# Reshaping an antibody Fv against a Sinorhizobium peptidase A2 domain-containing protein

The target, a peptidase A2 domain-containing protein from Sinorhizobium: MSKEILMPKTLTLTRESDRDTIYIPIHVFDVGYTKSGELAAELDTGNDHTCIRQNVFDAIGLVADGRMIQVNGVTGGAAGRTARISIGIETANGHKIKISNHEVVVLPTMTCNVLFGRDMLEFFDVAITRGGTTVLTFD

The starting Fv, with heavy (HC) and light (LC) chains each numbered sequentially: VH: EVQLLESGGGLVQPGGSLRLSCAASGFIISLFIMSWVRQAPGKGLEWVSAISANVGDTYYADSVKGRFTISRDNSKNTLYLQMNSLRAEDTAVYYCAKKSFYYNYWGQGTLVTVSS VL: DIQMTQSPSSLSASVGDRVTITCRASQSIDDELNWYQQKPGKAPKLLIYAASNLKSGVPSRFSGSGSGTDFTLTISSLQPEDFATYYCQQNYDGVRLTFGQGTKVEIK

Here is the predicted structure of the unmutated complex.
């Protein structure tokens, strides 16, 4: 039985303009932690899947061997292949949030390298405040 | 790929000043903890200073507080260490370090010599 | 601050020997311990992260173990190129990087 009082882990993300993209730094790993990469993920409350561009996924040395699925968007859908990876997120002071064996979708074409979708946002309370501050709280 | 290129080291007299630079590529410098670590000749590794991710809070070893200032210029993707009131014991190779999830990436270091 | 105590400060060994270096943290750091190798005039090179994970490209004769406060680096069969100083470094406090004092390994 743990006697430990667990403090929530928070990220405070800043940007110069309220119209600027909200970037979340993530660390991606294969399930066995033998391959890794660091990416800037765009927060996307409008997407139910976290998506990674194929060329970035390949450059890290990760393999997408899951099922094909359709990801729908404003201009229609795109087909992607699922992959199981582990995702690390680090607070400003280096405390770690680990989300293991998470399913993402690898897409051949994207306007960004990573979309951080609602599948990941479900682990956080998210506060987007005017004046350039976004706070993610992991409990 | 992550690259860190330190510069600005050299010979300086006691009481003098020097600014070290660390040019970063392959990542956005403001998104990660950045650090300076030094090693005096024949000695071990000593943490000097850090700047936190995003908000940019600064931290210093007691031996350098009030004399050294860490900063970053996000538009140039560059980390700095301003060293004032230099002393002989500040003589060291200074390494720039970028925090990753489990470990740090390191530059090759730049030598600072404080000598009359 | 988390203090790291390394043992021994130095050792001499022959090629082919098993070498063991220990590191103790002043508080539990879970598995958040890294091992570095440093040769004269070079930057530290990461060998092991998170106590036991071998960095890509590091020879398999290097291994790490431990958790909590006590950690061990083992070189199963010492090679001439392993002449170096080895440092442990805690990664539990991501801001204040704390290193052991180093272990110099000399080849007989």
């Amino acid at each position: 039985m743990s006697k430990e009082i667990l403090m929530p882990k928070t990220l405070t993300l800043t940007r110069e303009s309220d119209r600027d993209t909200i970037y979340i730094p993530i660390h991606v790993f294969d399930v066995g932690y033998t391959k890794s990469g660091e990416l800037a993920a765009e927060l996307d409350t409008g997407n139910d899947h976290t998506c990674i561009r194929q060329n970035v996924f390949d450059a890290i040395g990760l393999v997408a061997d899951g099922r094909m699925i359709q990801v729908n968007g404003v201009t229609g859908g795109a087909a992607g292949r699922t992959a199981r990876i582990s995702i690390g997120i680090e607070t400003a002071n280096g405390h770690k949030i680990k989300i293991s064996n998470h399913e993402v979708v690898v897409l051949p074409t994207m306007t960004c390298n990573v979309l951080f979708g609602r599948d990941m946002l479900e682990f956080f309370d998210v506060a987007i405040t005017r004046g350039g501050t976004t706070v993610l709280t992991f409990d | 790929e992550v690259q860190l290129l330190e510069s600005g080291g050299g010979l300086v007299q006691p009481g003098g000043s020097l600014r070290l630079s660390c040019a970063a590529s392959g990542f956005i410098i403001s998104l990660f903890i950045m650090s300076w670590v030094r090693q005096a000749p024949g000695k071990g590794l000593e943490w000097v200073s850090a700047i936190s991710a995003n908000v940019g809070d600064t931290y210093y070893a007691d031996s350098v507080k009030g004399r050294f200032t860490i900063s970053r210029d996000n538009s140039k993707n560059t980390l700095y260490l301003q060293m004032n009131s230099l002393r002989a014991e500040d003589t060291a190779v200074y390494y720039c370090a970028k925090k990753s999830f489990y470990y740090n990436y390191w530059g090759q270091g730049t030598l600072v010599t404080v000598s009359s | 601050d988390i203090q790291m105590t390394q043992s021994p400060s130095s050792l001499s060994a022959s090629v082919g020997d098993r070498v063991t270096i220990t590191c103790r943290a002043s508080q539990s750091i879970d598995d958040e311990l890294n091992w570095y190798q440093q040769k004269p005039g070079k930057a530290p090179k990461l060998l092991i992260y998170a106590a036991s994970n071998l960095k890509s490209g590091v020879p398999s004769r290097f291994s790490g173990s431990g958790s909590g406060t006590d950690f061990t680096l083992t070189i199963s069969s010492l090679q001439p190129e392993d002449f170096a100083t080895y440092y442990c470094q805690q990664n539990y406090d991501g801001v204040r990087l704390t290193f052991g004092q180093g272990t110099k390994v000399e080849i007989k």

Every structure and every verdict on binding here came from computation, not measurement.

## The heavy-chain loops

Binding was first evaluated for HC N54Y, which was predicted neither to help nor to hurt. In CDR-H2, the asparagine had rested against target L13, while the larger tyrosine also reached T12, P25 and A92. The wider footprint brought no clear gain, so the starting design remained the template, the best design so far.

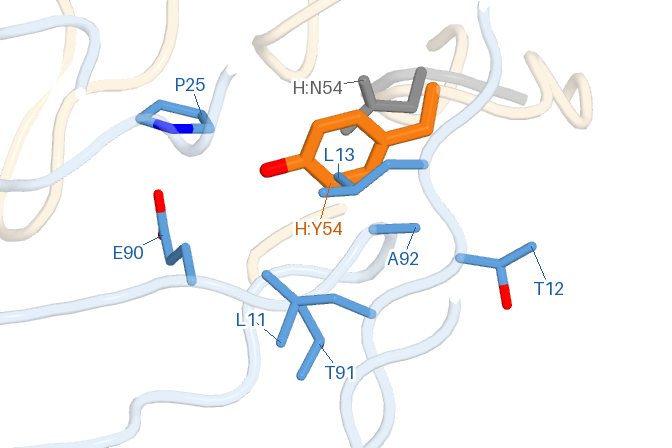
HC N54Y near target T12, L13, P25 and A92, with the old side chain gray, the new one orange and target residues blue. Throughout, dashed lines are the polar contacts of just the one model drawn; the text follows the consensus of the predictions, so the two can differ.

The HC F32L, HC Y103K candidate was expected to bind much as the template did. In CDR-H1, leucine kept the phenylalanine's contact with target E38, while in CDR-H3 the lysine grazed target T34 instead of S36. Contacts gained by HC L31 may have offset those lost along CDR-H3. Neither swap was kept.

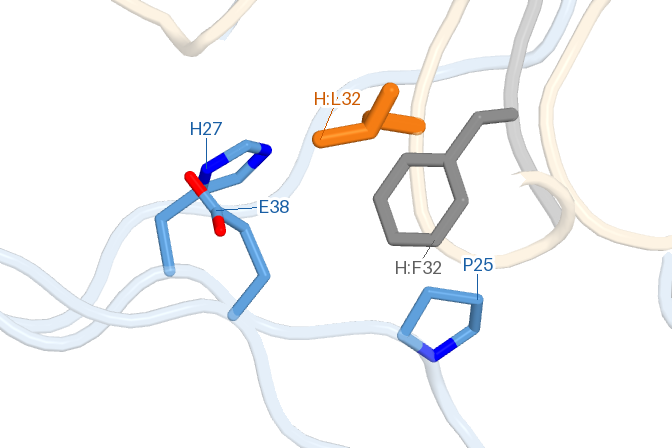
HC F32L beside target P25, H27 and E38.

When HC N54H was assessed, the modelled binder performed like the template. Histidine added target T12 and P25 to the L13 contact, while HC Y102 lost touch with target Y33. Again a ring alone offered no clear advantage here, and the template stood.

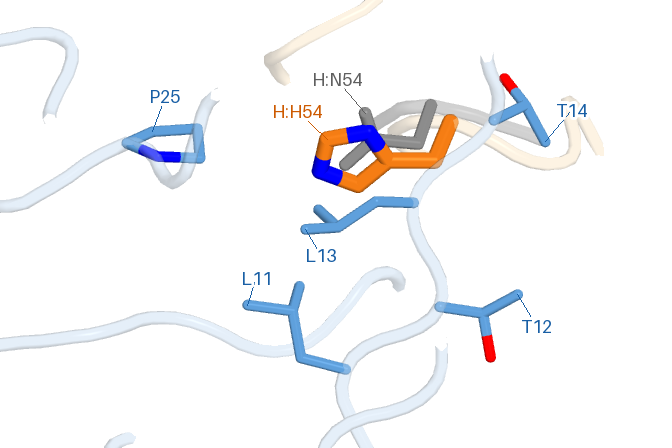
HC N54H beside target T12, L13 and P25.

## CDR-L3 and CDR-H3

With LC Y49F, Y92W and G94K, predicted binding deteriorated sharply. In the template, the framework residue LC Y49 had hydrogen-bonded to the backbone of target Y33, which phenylalanine's side chain cannot do. In CDR-L3, LC Y92 had only brushed target H95, and LC G94 target N93 and G94. The candidate could not be placed reliably on the target, and no single swap could be blamed.

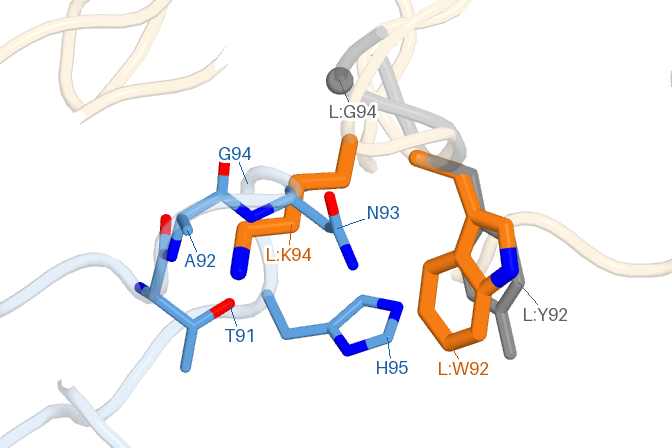
LC G94K and Y92W laid onto the template's pose, near target N93, G94 and H95.

LC G94T alone yielded a binder predicted to grip far less firmly than the template, with no dependable bound structure. Glycine had hardly touched target N93 and G94, so lost contacts explained little. Its value probably lay in its small size, or in backbone angles that other residues adopt poorly.

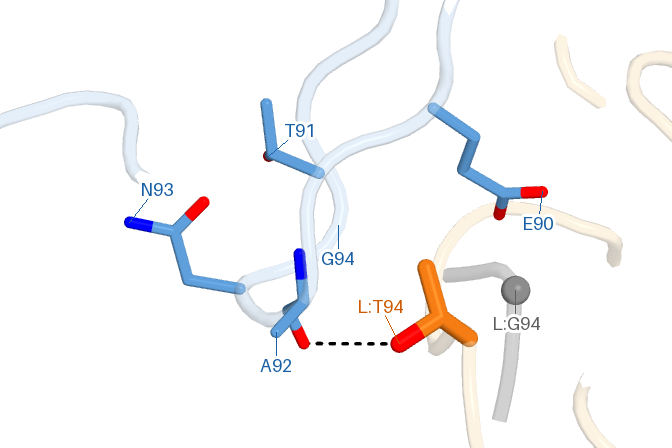
LC G94T beside target A92, N93 and G94.

Binding was evaluated for HC F101L with LC V95A, which hurt it badly in the prediction. The HC F101 ring had nestled among target H27, F29, G88, I89, K96 and K98, and LC V95 had leaned on target N93. Both swaps removed nonpolar surface, a plausible cause, although the new binding geometry was too uncertain to read.

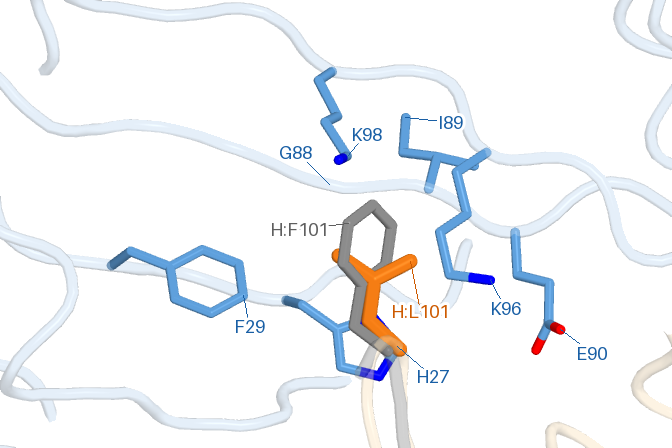
HC F101L among target H27, F29, I89, K96 and K98.

The HC F101G, HC Y102F candidate was expected to bind far less avidly than the template. Glycine removed the ring at 101 entirely, whereas phenylalanine took only a hydroxyl from a residue that had lain against target F29, Y33 and K96. The missing ring seemed the likelier cause, but the swaps were not separated and no trustworthy complex emerged.

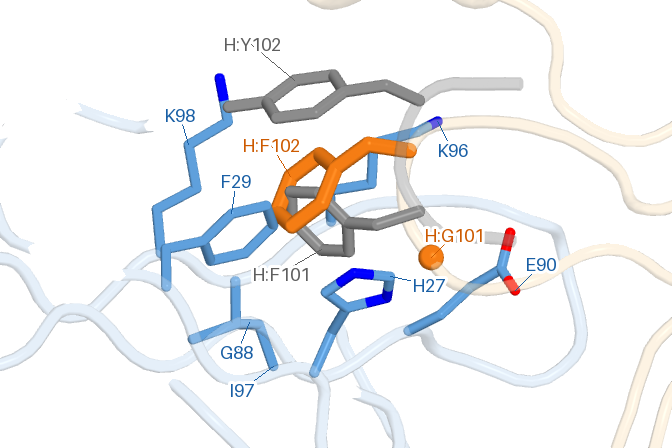
HC F101G and Y102F near target H27, F29, E90 and K96.

Assessed next, LC G94Y fell far short of the template in predicted binding. Its placement on the target was unresolved. Like threonine, tyrosine may have crowded the spot beside target N93 and G94 or distorted CDR-L3.

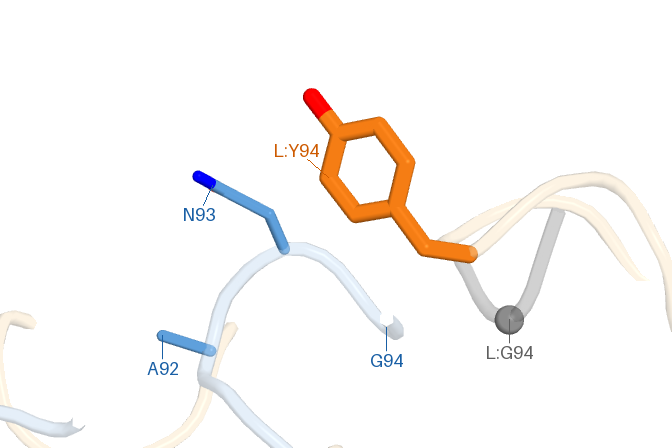
LC G94Y beside target A92, N93 and G94.

With HC F101Q and Y102E, computed binding dropped steeply, leaving no credible model of the contacts. Polar and charged side chains replaced the rings around target F29, and they presumably suited that largely nonpolar patch poorly. The starting design was still the template.

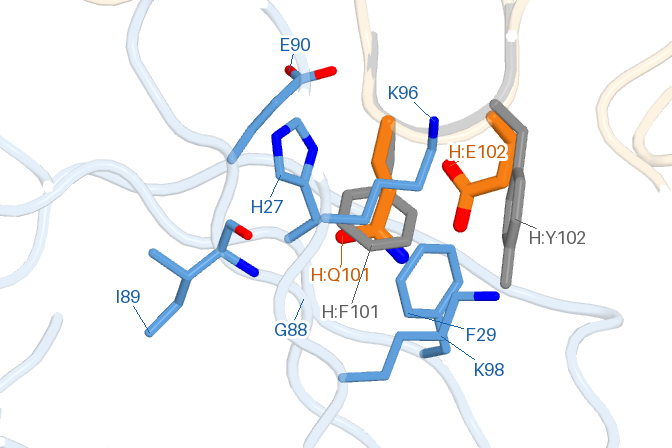
HC F101Q and Y102E laid onto the template's pose, near target H27, F29, E90 and K96.

## Around target E90 and A92

HC K99R yielded a binder predicted to grip more firmly, and it became the template. In CDR-H3, arginine kept the lysine's packing and salt bridge with target E90, and still sat near the like-charged target K96. It added a hydrogen bond to the backbone of target G94, while the HC F101 backbone gained one to target E90. Arginine's broad guanidinium group probably helped by engaging a carboxylate and a backbone carbonyl at once.

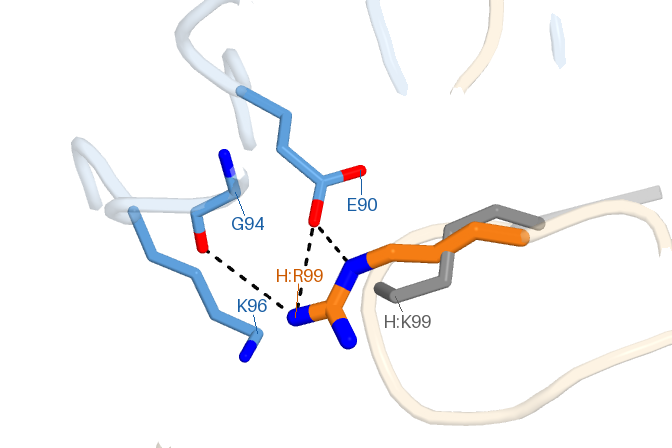
HC K99R beside target E90, G94 and K96.

Binding was evaluated for HC N54Y, HC Y102L and LC N91I, which together were predicted to help. Where asparagine had only skimmed the surface, HC Y54 lay against target T12, L13, P25 and A92 and made a backbone hydrogen bond to T14. HC L102 kept target F29 and exchanged Y33 and K96 for H27, while LC position 91 scarcely met target K96 before or after. Since N54Y alone had been neutral earlier, the credit belonged to the combination. All three swaps entered the template.

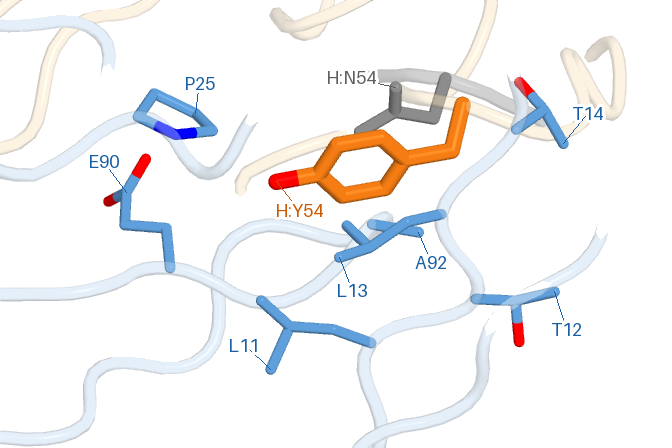
HC N54Y beside target T12, L13, T14, P25 and A92.

The HC F32L, HC I33W candidate was expected to bind less avidly than this template. HC L32 kept target E38 but lost P25, and HC W33 met target E90 and G94 instead of A92 and N93. The binder shifted, parting HC S52 from target A92. F32L had been tolerated in an earlier pairing, so the bulky tryptophan was the likelier cause. Both swaps were dropped.

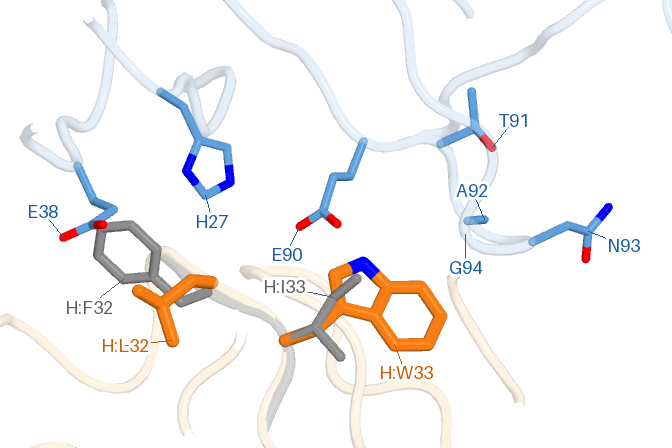
HC I33W and F32L near target E38, E90, A92 and G94, with the old binder laid onto the new pose.

## Both chains around target K96 and P25

When HC F101W and LC G94H were assessed, the modelled binder greatly underperformed the template. Tryptophan kept most of the phenylalanine's contacts but lost target K98. Histidine pressed on target N93 and G94 and hydrogen-bonded to the backbone of A92 and N93, while HC I33 and S52 lost their contacts there. A side chain at LC 94 may have displaced the heavy chain from this loop, although the tryptophan could also have contributed. The template stood.

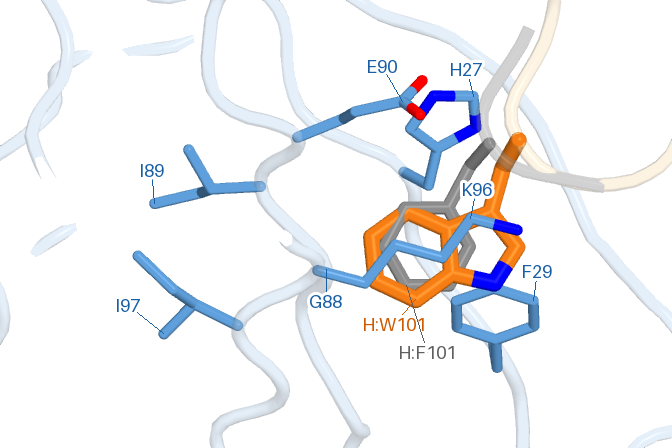
HC F101W among target H27, F29, I89, E90 and K96.

With HC L31N and LC E32D, predicted binding improved, and both swaps joined the template. In CDR-H1, asparagine kept target P25 and released Y23. In CDR-L1, the shorter aspartate held the salt bridge to target K96 without packing against it. Hydrogen bonds returned between HC F101 and target E90 and between LC Y49 and target Y33, while HC Y54 lost its bond to target T14. These mixed changes did not clearly explain the gain.

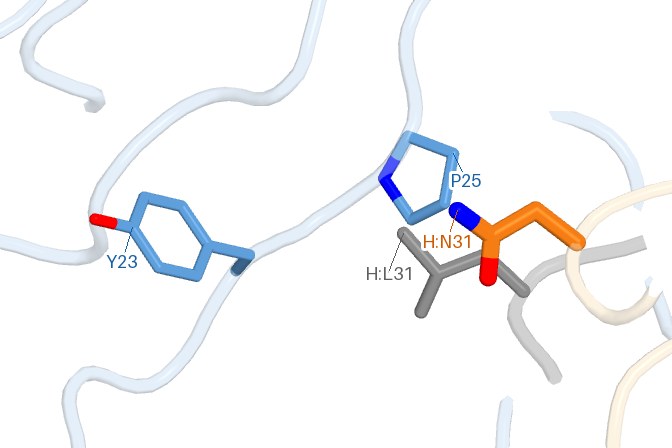
HC L31N beside target Y23 and P25.

The reversions HC Y54N, HC R99K and LC D32E yielded a binder predicted to grip far less firmly. HC N54 gave up the tyrosine's packing on target L11, L13, P25 and A92, and neighbouring HC A53 lost its backbone hydrogen bond to A92. HC K99 no longer reached target G94, while LC E32 again lay against target K96. The salt bridges to target E90 and K96 survived, suggesting that shape and hydrogen bonding mattered beyond charge. The swaps were discarded.

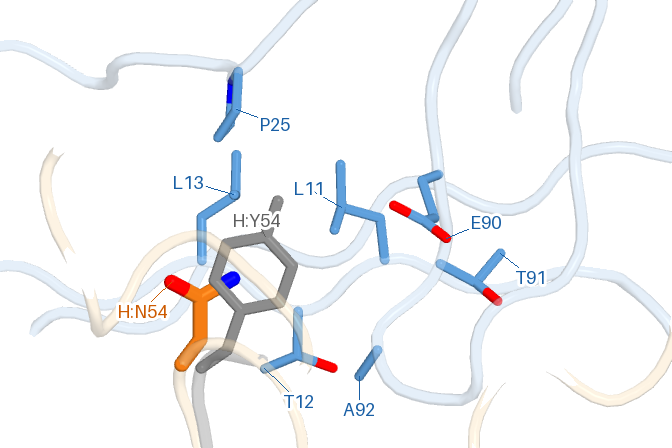
HC Y54N beside target L11, L13, P25 and A92.

## The whole interface

The best design carried HC L31N, N54Y, K99R and Y102L with LC E32D and N91I. It was predicted to bind far better than the start, through a confidently modelled interface.

Its sequence: VH: EVQLLESGGGLVQPGGSLRLSCAASGFIISNFIMSWVRQAPGKGLEWVSAISAYVGDTYYADSVKGRFTISRDNSKNTLYLQMNSLRAEDTAVYYCAKRSFLYNYWGQGTLVTVSS VL: DIQMTQSPSSLSASVGDRVTITCRASQSIDDDLNWYQQKPGKAPKLLIYAASNLKSGVPSRFSGSGSGTDFTLTISSLQPEDFATYYCQQIYDGVRLTFGQGTKVEIK

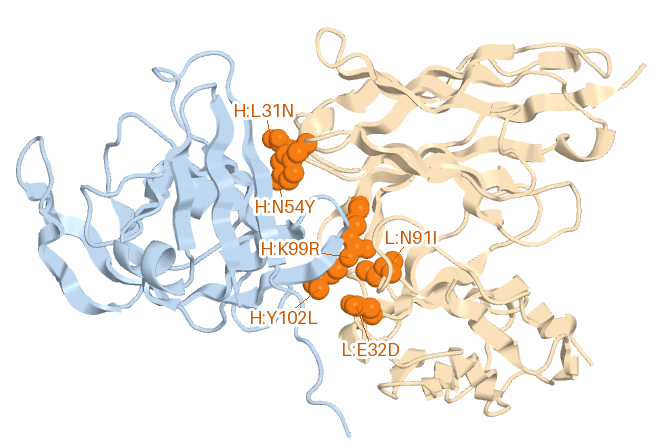
The final complex, with the target pale blue, the binder pale orange and side chains that differ from the start as orange spheres.

The predictions favored phenylalanine at HC 101, seated on the target strands around H27, F29 and I89, with a hydrophobic neighbour such as leucine at HC 102. Around it they favored complementary charges: HC K98 for target E38, an acid at LC 32 for target K96, and arginine at HC 99 for target E90 and the G94 backbone. That arginine was the only swap to help on its own. Tyrosine at HC 54, covering target L13 and P25, was favored only in combination, as were HC N31 and LC D32.

At target A92 and N93, the predictions favored modest side chains, namely HC I33, S52 and A53 and LC V95, with glycine at LC 94. They argued most directly against replacing that glycine and, from combined swaps only, against enlarging HC 33 or exchanging HC F101 for a smaller, more polar or bulkier residue.